Substitutions in a nanobody against a MerR family regulator

The surface covered by this nanobody lay across two helical stretches and their neighbouring loops on a MerR family transcriptional regulator from Rhodopirellula europaea. It mixed small polar side chains with hydrophobic ones, including a tryptophan. All structures and binding effects described here were computed, not measured.

Target sequence: MEKLDNYLTIKNAAAFLGVSQNTVRNWGRAGKIPMHRNPVNGYRLFKQSDLEQLLNEAEKSRTVPRKAR

Starting nanobody: QVQLQESGGGLVQPGGSLRLSCAASGFTENPFAMGWFRQAPGKEREFVAASIPPLGLTNYADSVKGRFTISTDNAKNTVYLQMNSLNSGDTAVYYCAADTRGFLDIERESNYDYWGQGTQVTVSS

Residues are numbered sequentially along each chain, not by an antibody scheme. Each design was compared with the parent, the best design up to that point, and every substitution was in the nanobody.

The first design was Phe32→Val/Ile106→Val. Phe32 in CDR1 rested against target Ala58 and Ser61, while Ile106 in CDR3 grazed target Trp27. With both substitutions in place, predicted binding fell sharply. No reliable pose emerged. Shortening two hydrophobic side chains may have removed needed packing, but neither could be blamed alone.

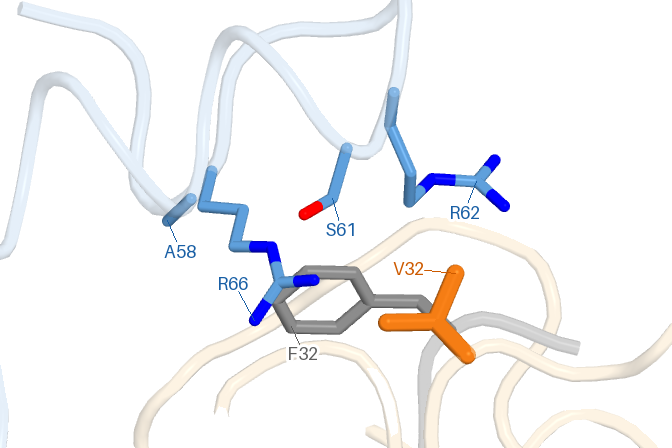
Phe32→Val near target Ala58 and Ser61, with the old side chain gray, the new one orange and target residues blue. Each close-up shows one of several predicted models, with close polar atoms joined by dashes; the description keeps to bonds found in a majority of the models.

Asp105→Trp changed a CDR3 residue lying against target Gly18 and Val19. Grafting it onto the parent loosened the modelled grip. The complex had no dependable arrangement, perhaps because the indole ring was too bulky for a spot so close to the target's loop.

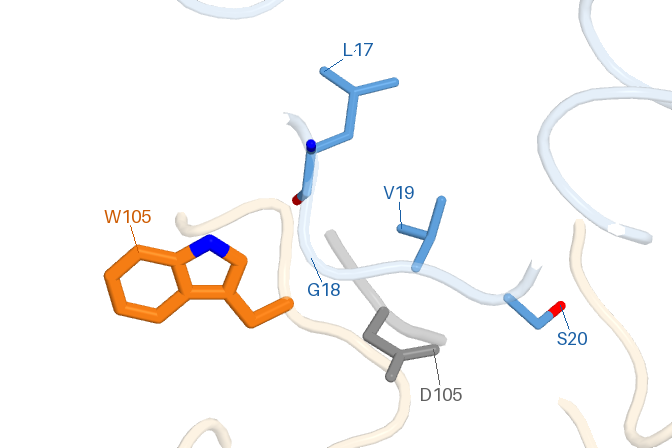
Asp105→Trp beside target Gly18, Val19 and Ser20.

Leu104→Phe enlarged the adjacent CDR3 residue, which touched target Ala58. Versus the parent, this variant was predicted to be a much weaker binder. Its placement was uncertain, so contacts offered no explanation, although a rigid ring may fit less easily than leucine.

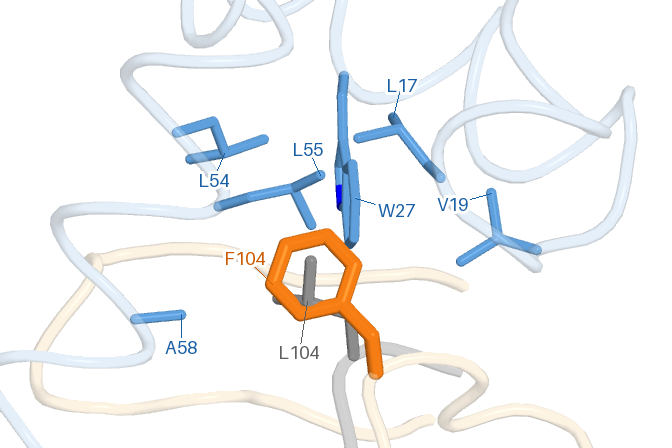
Leu104→Phe among target Leu17, Trp27, Leu54, Leu55 and Ala58.

Asn59→Leu replaced a CDR2 side chain that hydrogen-bonded to target Thr23 and Asn26. With leucine in place, computed binding rose, and this design became the parent. Leu59 packed against the same residues. Elsewhere, nanobody Glu29 and the Asn30 backbone engaged target Thr63, and Ile106 settled against target Trp27. Exposed hydrogen bonds compete with water, so close nonpolar packing may have been worth more here.

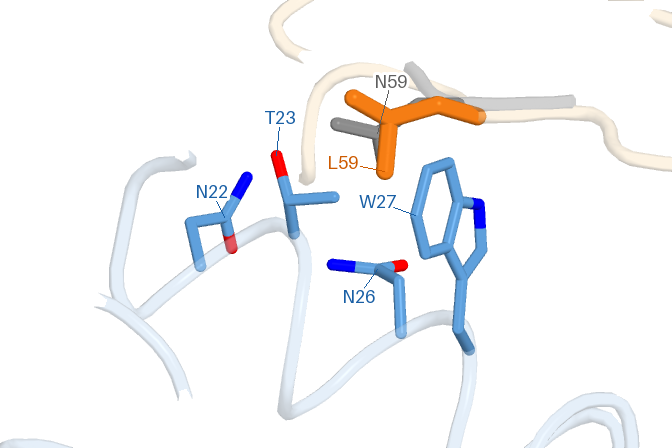
Asn59→Leu beside target Thr23, Asn26 and Trp27.

Thr28→Trp altered a CDR1 residue with no lasting target contact. Adding it improved the predicted grip, and it was carried forward. Trp28 made no lasting contact in this model either, and the Asn30 backbone bond to target Thr63 disappeared. The contacts did not explain the gain.

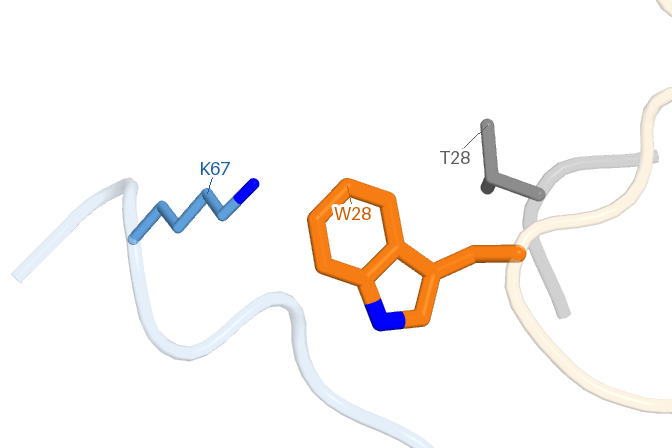
Thr28→Trp shown with target Lys67.

Leu57→Pro changed the CDR2 residue nestled against target Trp27 and Lys32. The variant was probably a far weaker binder than the parent. It found no convincing pose. Proline has less reach and constrains the backbone, which could have disturbed both the packing and the backbone hydrogen bonds made by neighbouring nanobody Gly56 and Thr58.

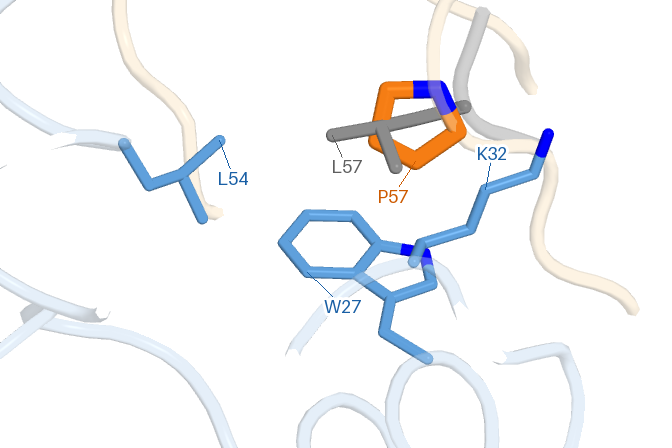
Leu57→Pro laid onto the parent's pose, near target Trp27, Lys32 and Leu54.

Asp105→Glu lengthened the acidic side chain resting on target Val19. With glutamate in place, predicted binding dropped steeply. Yet Glu105 still touched Val19 and added a hydrogen bond to the backbone of target Ser20. The contacts did not account for the loss, and showed that an extra hydrogen bond need not mean a better design.

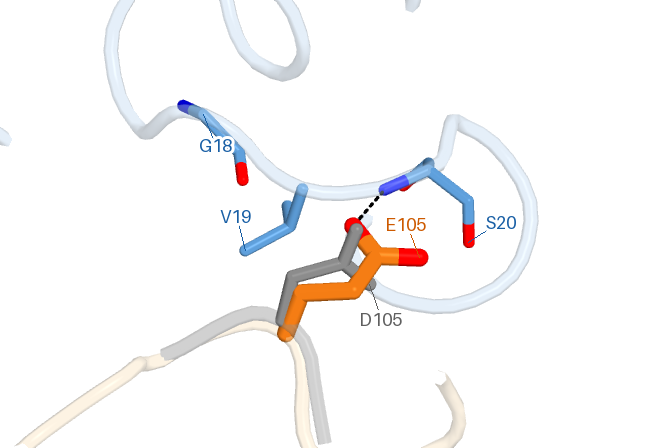
Asp105→Glu beside target Gly18, Val19 and Ser20.

Leu57→Val/Asp105→Arg combined changes at the contact with target Trp27 and Lys32 and the contact with target Val19. Grafting the pair onto the parent greatly loosened its modelled grip. No trustworthy pose remained. Valine's shorter reach or arginine's length and reversed charge could each have been responsible.

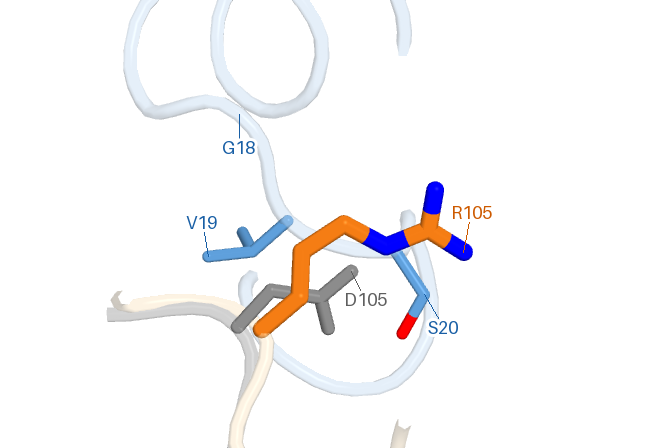
Asp105→Arg laid onto the parent's pose, near target Gly18, Val19 and Ser20.

Asp105→Phe put an aromatic ring in place of the aspartate touching target Val19. Against the parent, this was expected to be a much weaker binder. It could not be placed reliably. Acidic, basic and aromatic replacements had now all featured in poorer designs, and all were larger than aspartate, suggesting limited room.

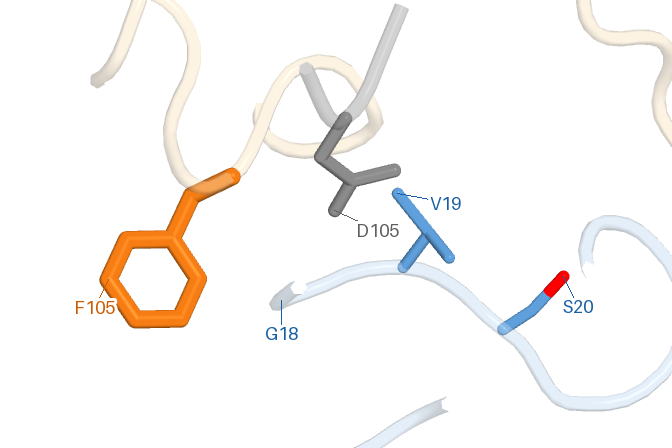
Asp105→Phe beside target Gly18, Val19 and Ser20.

In Leu59→Thr/Leu104→Phe, the first leucine had lain against target Thr23 and Asn26, and the second against target Leu54 and Ala58. With this pair in place, computed binding fell. Thr59 kept its neighbours and hydrogen-bonded to target Trp27, while Phe104 also reached target Leu17, Val19, Trp27 and Leu55. However, nanobody Phe32 shifted from target Ser61 to Arg62, and nanobody Lys65 and Arg101 lost hydrogen bonds, although Tyr60 gained one. The ring may have fitted only by displacing the binder, but its effect could not be separated from the threonine's.

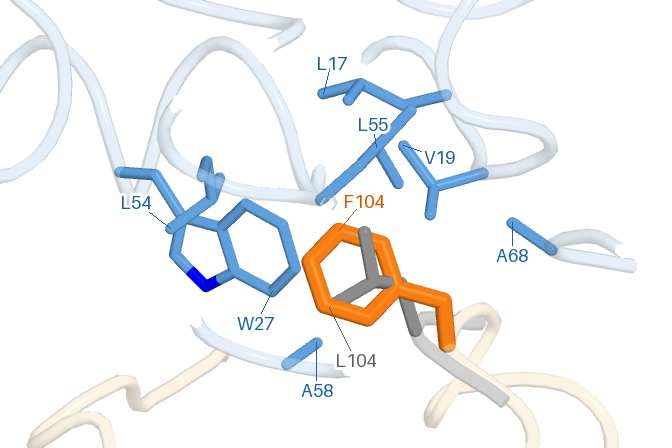
Leu104→Phe among target Leu17, Val19, Trp27, Leu54, Leu55 and Ala58.

Leu57→Arg introduced a positive charge where leucine met target Trp27 and Lys32. It weakened the predicted grip severely. The pose was unresolved, and placing a long cation on a hydrophobic contact beside a lysine was a plausible cause.

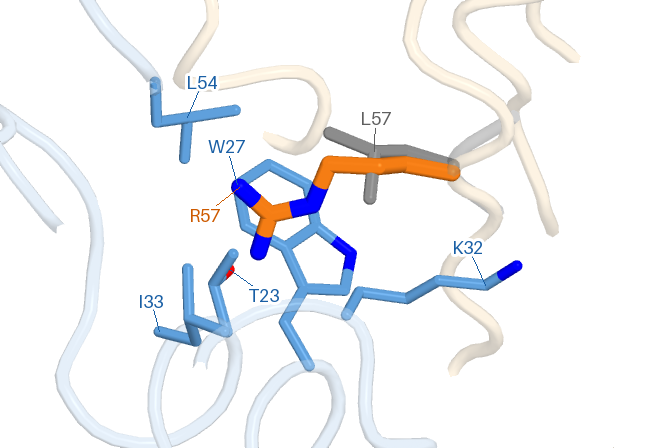
Leu57→Arg laid onto the parent's pose, near target Trp27, Lys32 and Leu54.

Arg101→Pro/Gly102→Ala changed consecutive CDR3 residues. The Arg101 backbone hydrogen-bonded to target Arg62, which Gly102 only brushed. Versus the parent, this variant was probably far weaker. No credible pose was found. Both substitutions restrict backbone angles, so the loop may have lost access to its bound shape.

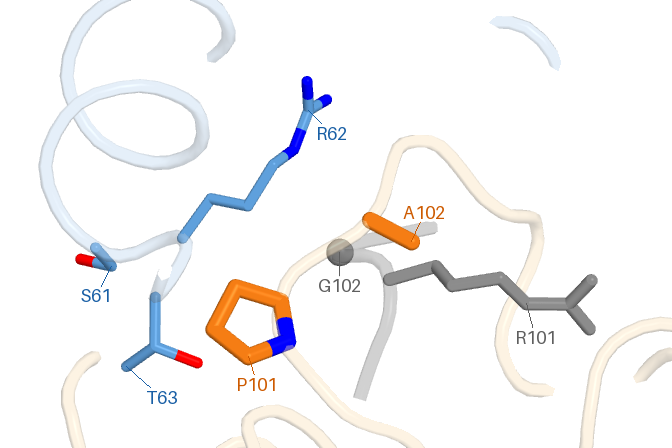
Arg101→Pro/Gly102→Ala laid onto the parent's pose, near target Ser61, Arg62 and Thr63.

Phe32→His exchanged the ring lying on target Ala58 and Ser61. With histidine in place, predicted binding rose, making this the new parent. His32 preserved the packing and added a hydrogen bond to Ser61. Nanobody Thr100 paired backbone to backbone with target Thr63 and Leu104 reached target Leu17, while Arg101 lost its bond to target Arg62. A polar ring seemed to suit a site offering both a methyl group and a hydroxyl.

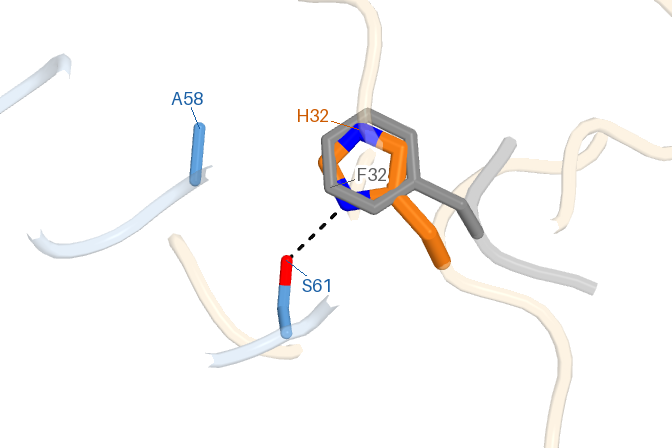
Phe32→His beside target Ala58 and Ser61.

Asn30→Met/Pro54→Lys changed a CDR1 residue that skimmed target Thr63 and a CDR2 residue resting on target Ser61. Grafting them onto the parent improved its modelled grip, and both were kept. The new side chains made much the same contacts, while the His32 backbone gained a hydrogen bond to target Thr63. The loops may have settled differently, but neither substitution could be credited alone.

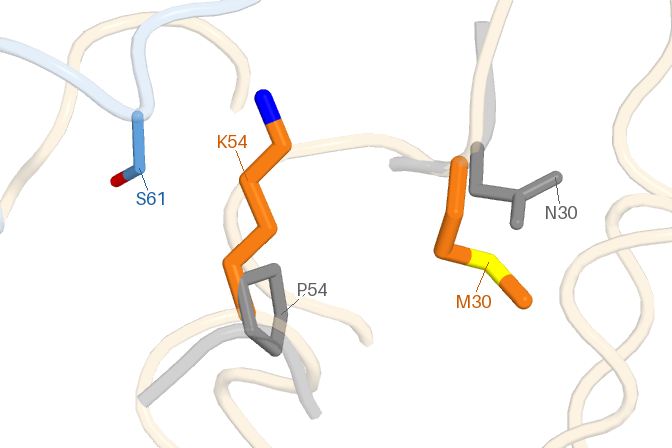
Asn30→Met/Pro54→Lys shown with target Ser61.

Next came Phe27→His/Leu104→Ile. Phe27 in CDR1 packed against target Pro65 and bonded through its backbone to target Arg66. Leu104 by now sat among target Leu17, Trp27, Leu54, Leu55 and Ala58. This variant was predicted to be weaker than the parent. His27 hydrogen-bonded to target Thr63 and lay along Thr63 to Pro65, without the Arg66 bond, while Ile104 no longer reached Leu17. Either loss could have mattered.

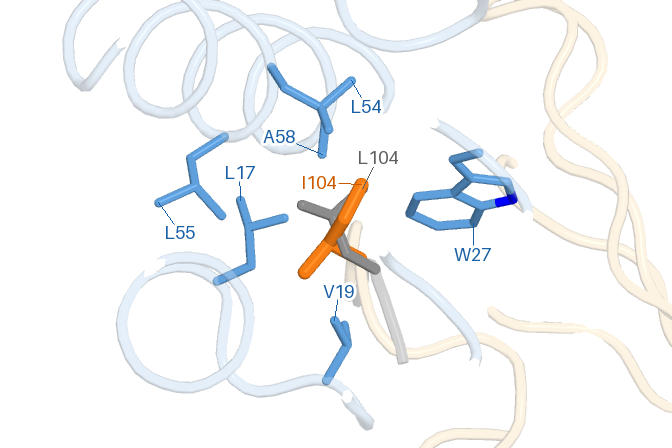
Leu104→Ile among target Leu17, Trp27, Leu54, Leu55 and Ala58.

Leu57→Ile moved the branch point of the side chain touching target Trp27 and Lys32. With isoleucine in place, computed binding declined. Ile57 retained Trp27 but lost Lys32. Because the two residues are isomers, shape appeared to matter here as well as hydrophobicity.

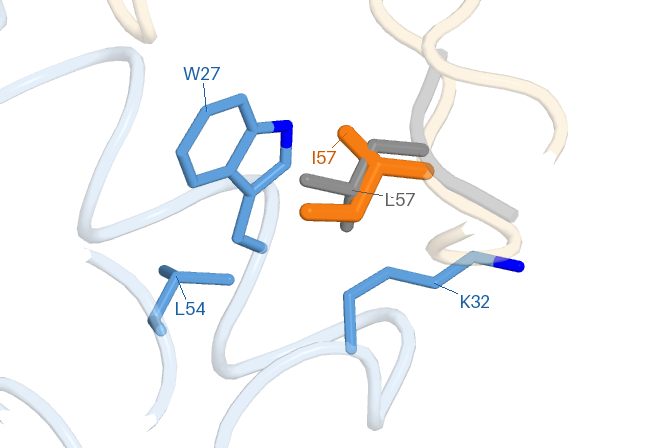
Leu57→Ile near target Trp27, Lys32 and Leu54.

Ile106→Asn put an amide where isoleucine packed against target Trp27. It loosened the predicted grip greatly. Asn106 made only glancing contact with the ring, and nanobody Leu104 lost target Leu17 and Leu55. Ile106 therefore seemed both to cover the tryptophan and to help seat Leu104.

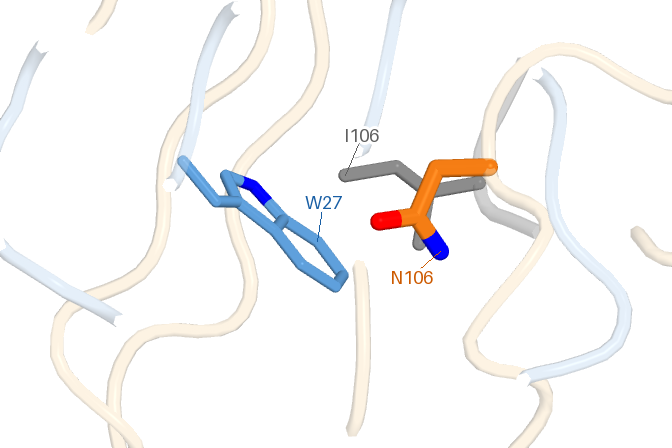
Ile106→Asn beside target Trp27.

Leu59→Ala/Thr100→Ser trimmed two side chains. Leu59 covered target Thr23 and Asn26, while Thr100 in CDR3 packed against target Thr63 and paired with its backbone. The variant was probably weaker than the parent. Ala59 made no stable contact, Ser100 kept only the backbone bond, and nanobody Glu107 lost its hydrogen bond to target Ser20. Reduced packing at either site was a likely cause.

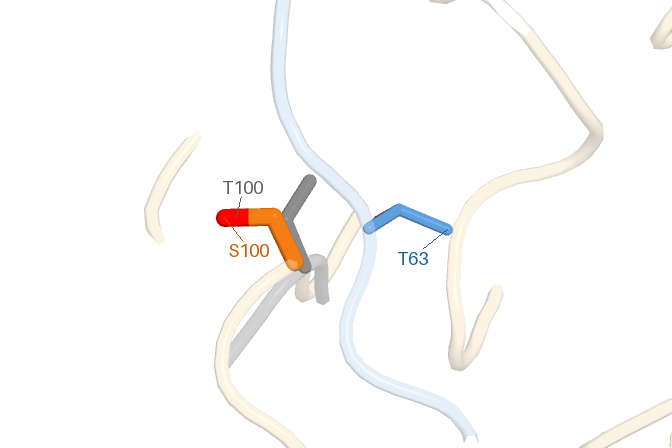
Thr100→Ser beside target Thr63.

Leu104→Gly removed the side chain lodged among target Leu17, Trp27, Leu54, Leu55 and Ala58. With glycine in place, predicted binding fell sharply. No reliable pose survived, consistent with emptying a hydrophobic pocket and making CDR3 more flexible.

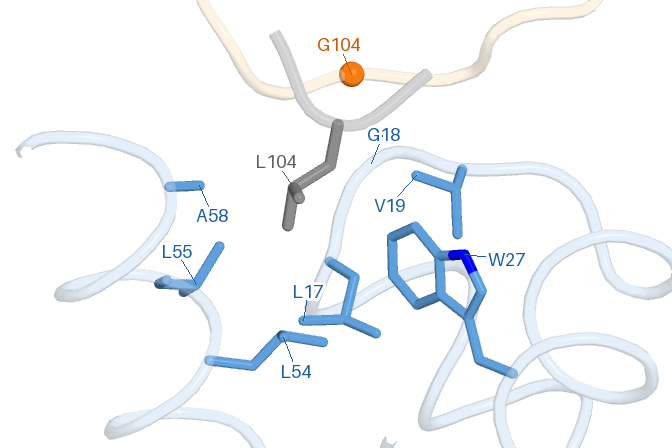
Leu104→Gly among target Leu17, Trp27, Leu54, Leu55 and Ala58.

The best design overall carried Thr28→Trp/Asn30→Met/Phe32→His/Pro54→Lys/Asn59→Leu and was predicted to bind far better than the starting nanobody. In its confidently modelled interface, Trp28 packed against target Arg66, and Arg101 again bonded to target Arg62.

Final nanobody: QVQLQESGGGLVQPGGSLRLSCAASGFWEMPHAMGWFRQAPGKEREFVAASIPKLGLTLYADSVKGRFTISTDNAKNTVYLQMNSLNSGDTAVYYCAADTRGFLDIERESNYDYWGQGTQVTVSS

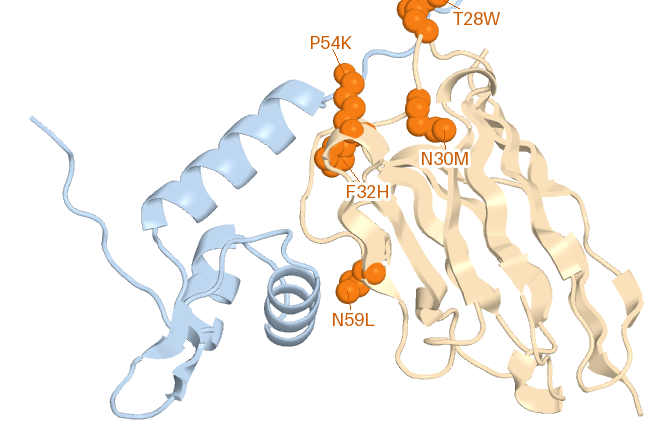
The whole final complex, with the target pale blue, the nanobody pale orange and the side chains that differ from the start as orange spheres.

The predictions favored a binder built around target Trp27 and the hydrophobic patch beside it. That meant nanobody Leu104 in the pocket, Ile106 against the tryptophan, and Leu57 spanning target Trp27 and Lys32. At the edges, they favored leucine at nanobody position 59 over target Thr23 and Asn26, histidine at 32 to pack and hydrogen-bond at target Ser61, and the short aspartate at 105. Backbone hydrogen bonds from CDR1 and Thr100 to target Thr63 and Arg66 completed the interface, along with those from CDR2 to target Trp27 and Lys32, and the bonds from Glu107 to target Ser20 and Thr23.

The predictions argued against larger residues at nanobody position 105, a polar residue at 106, reshaping or removing the leucines at 57 and 104, and stiffening CDR3 at 101 and 102 together. Preserving the fit of the hydrophobic centre while adjusting CDR1 and CDR2 around it gave the best modelled binding.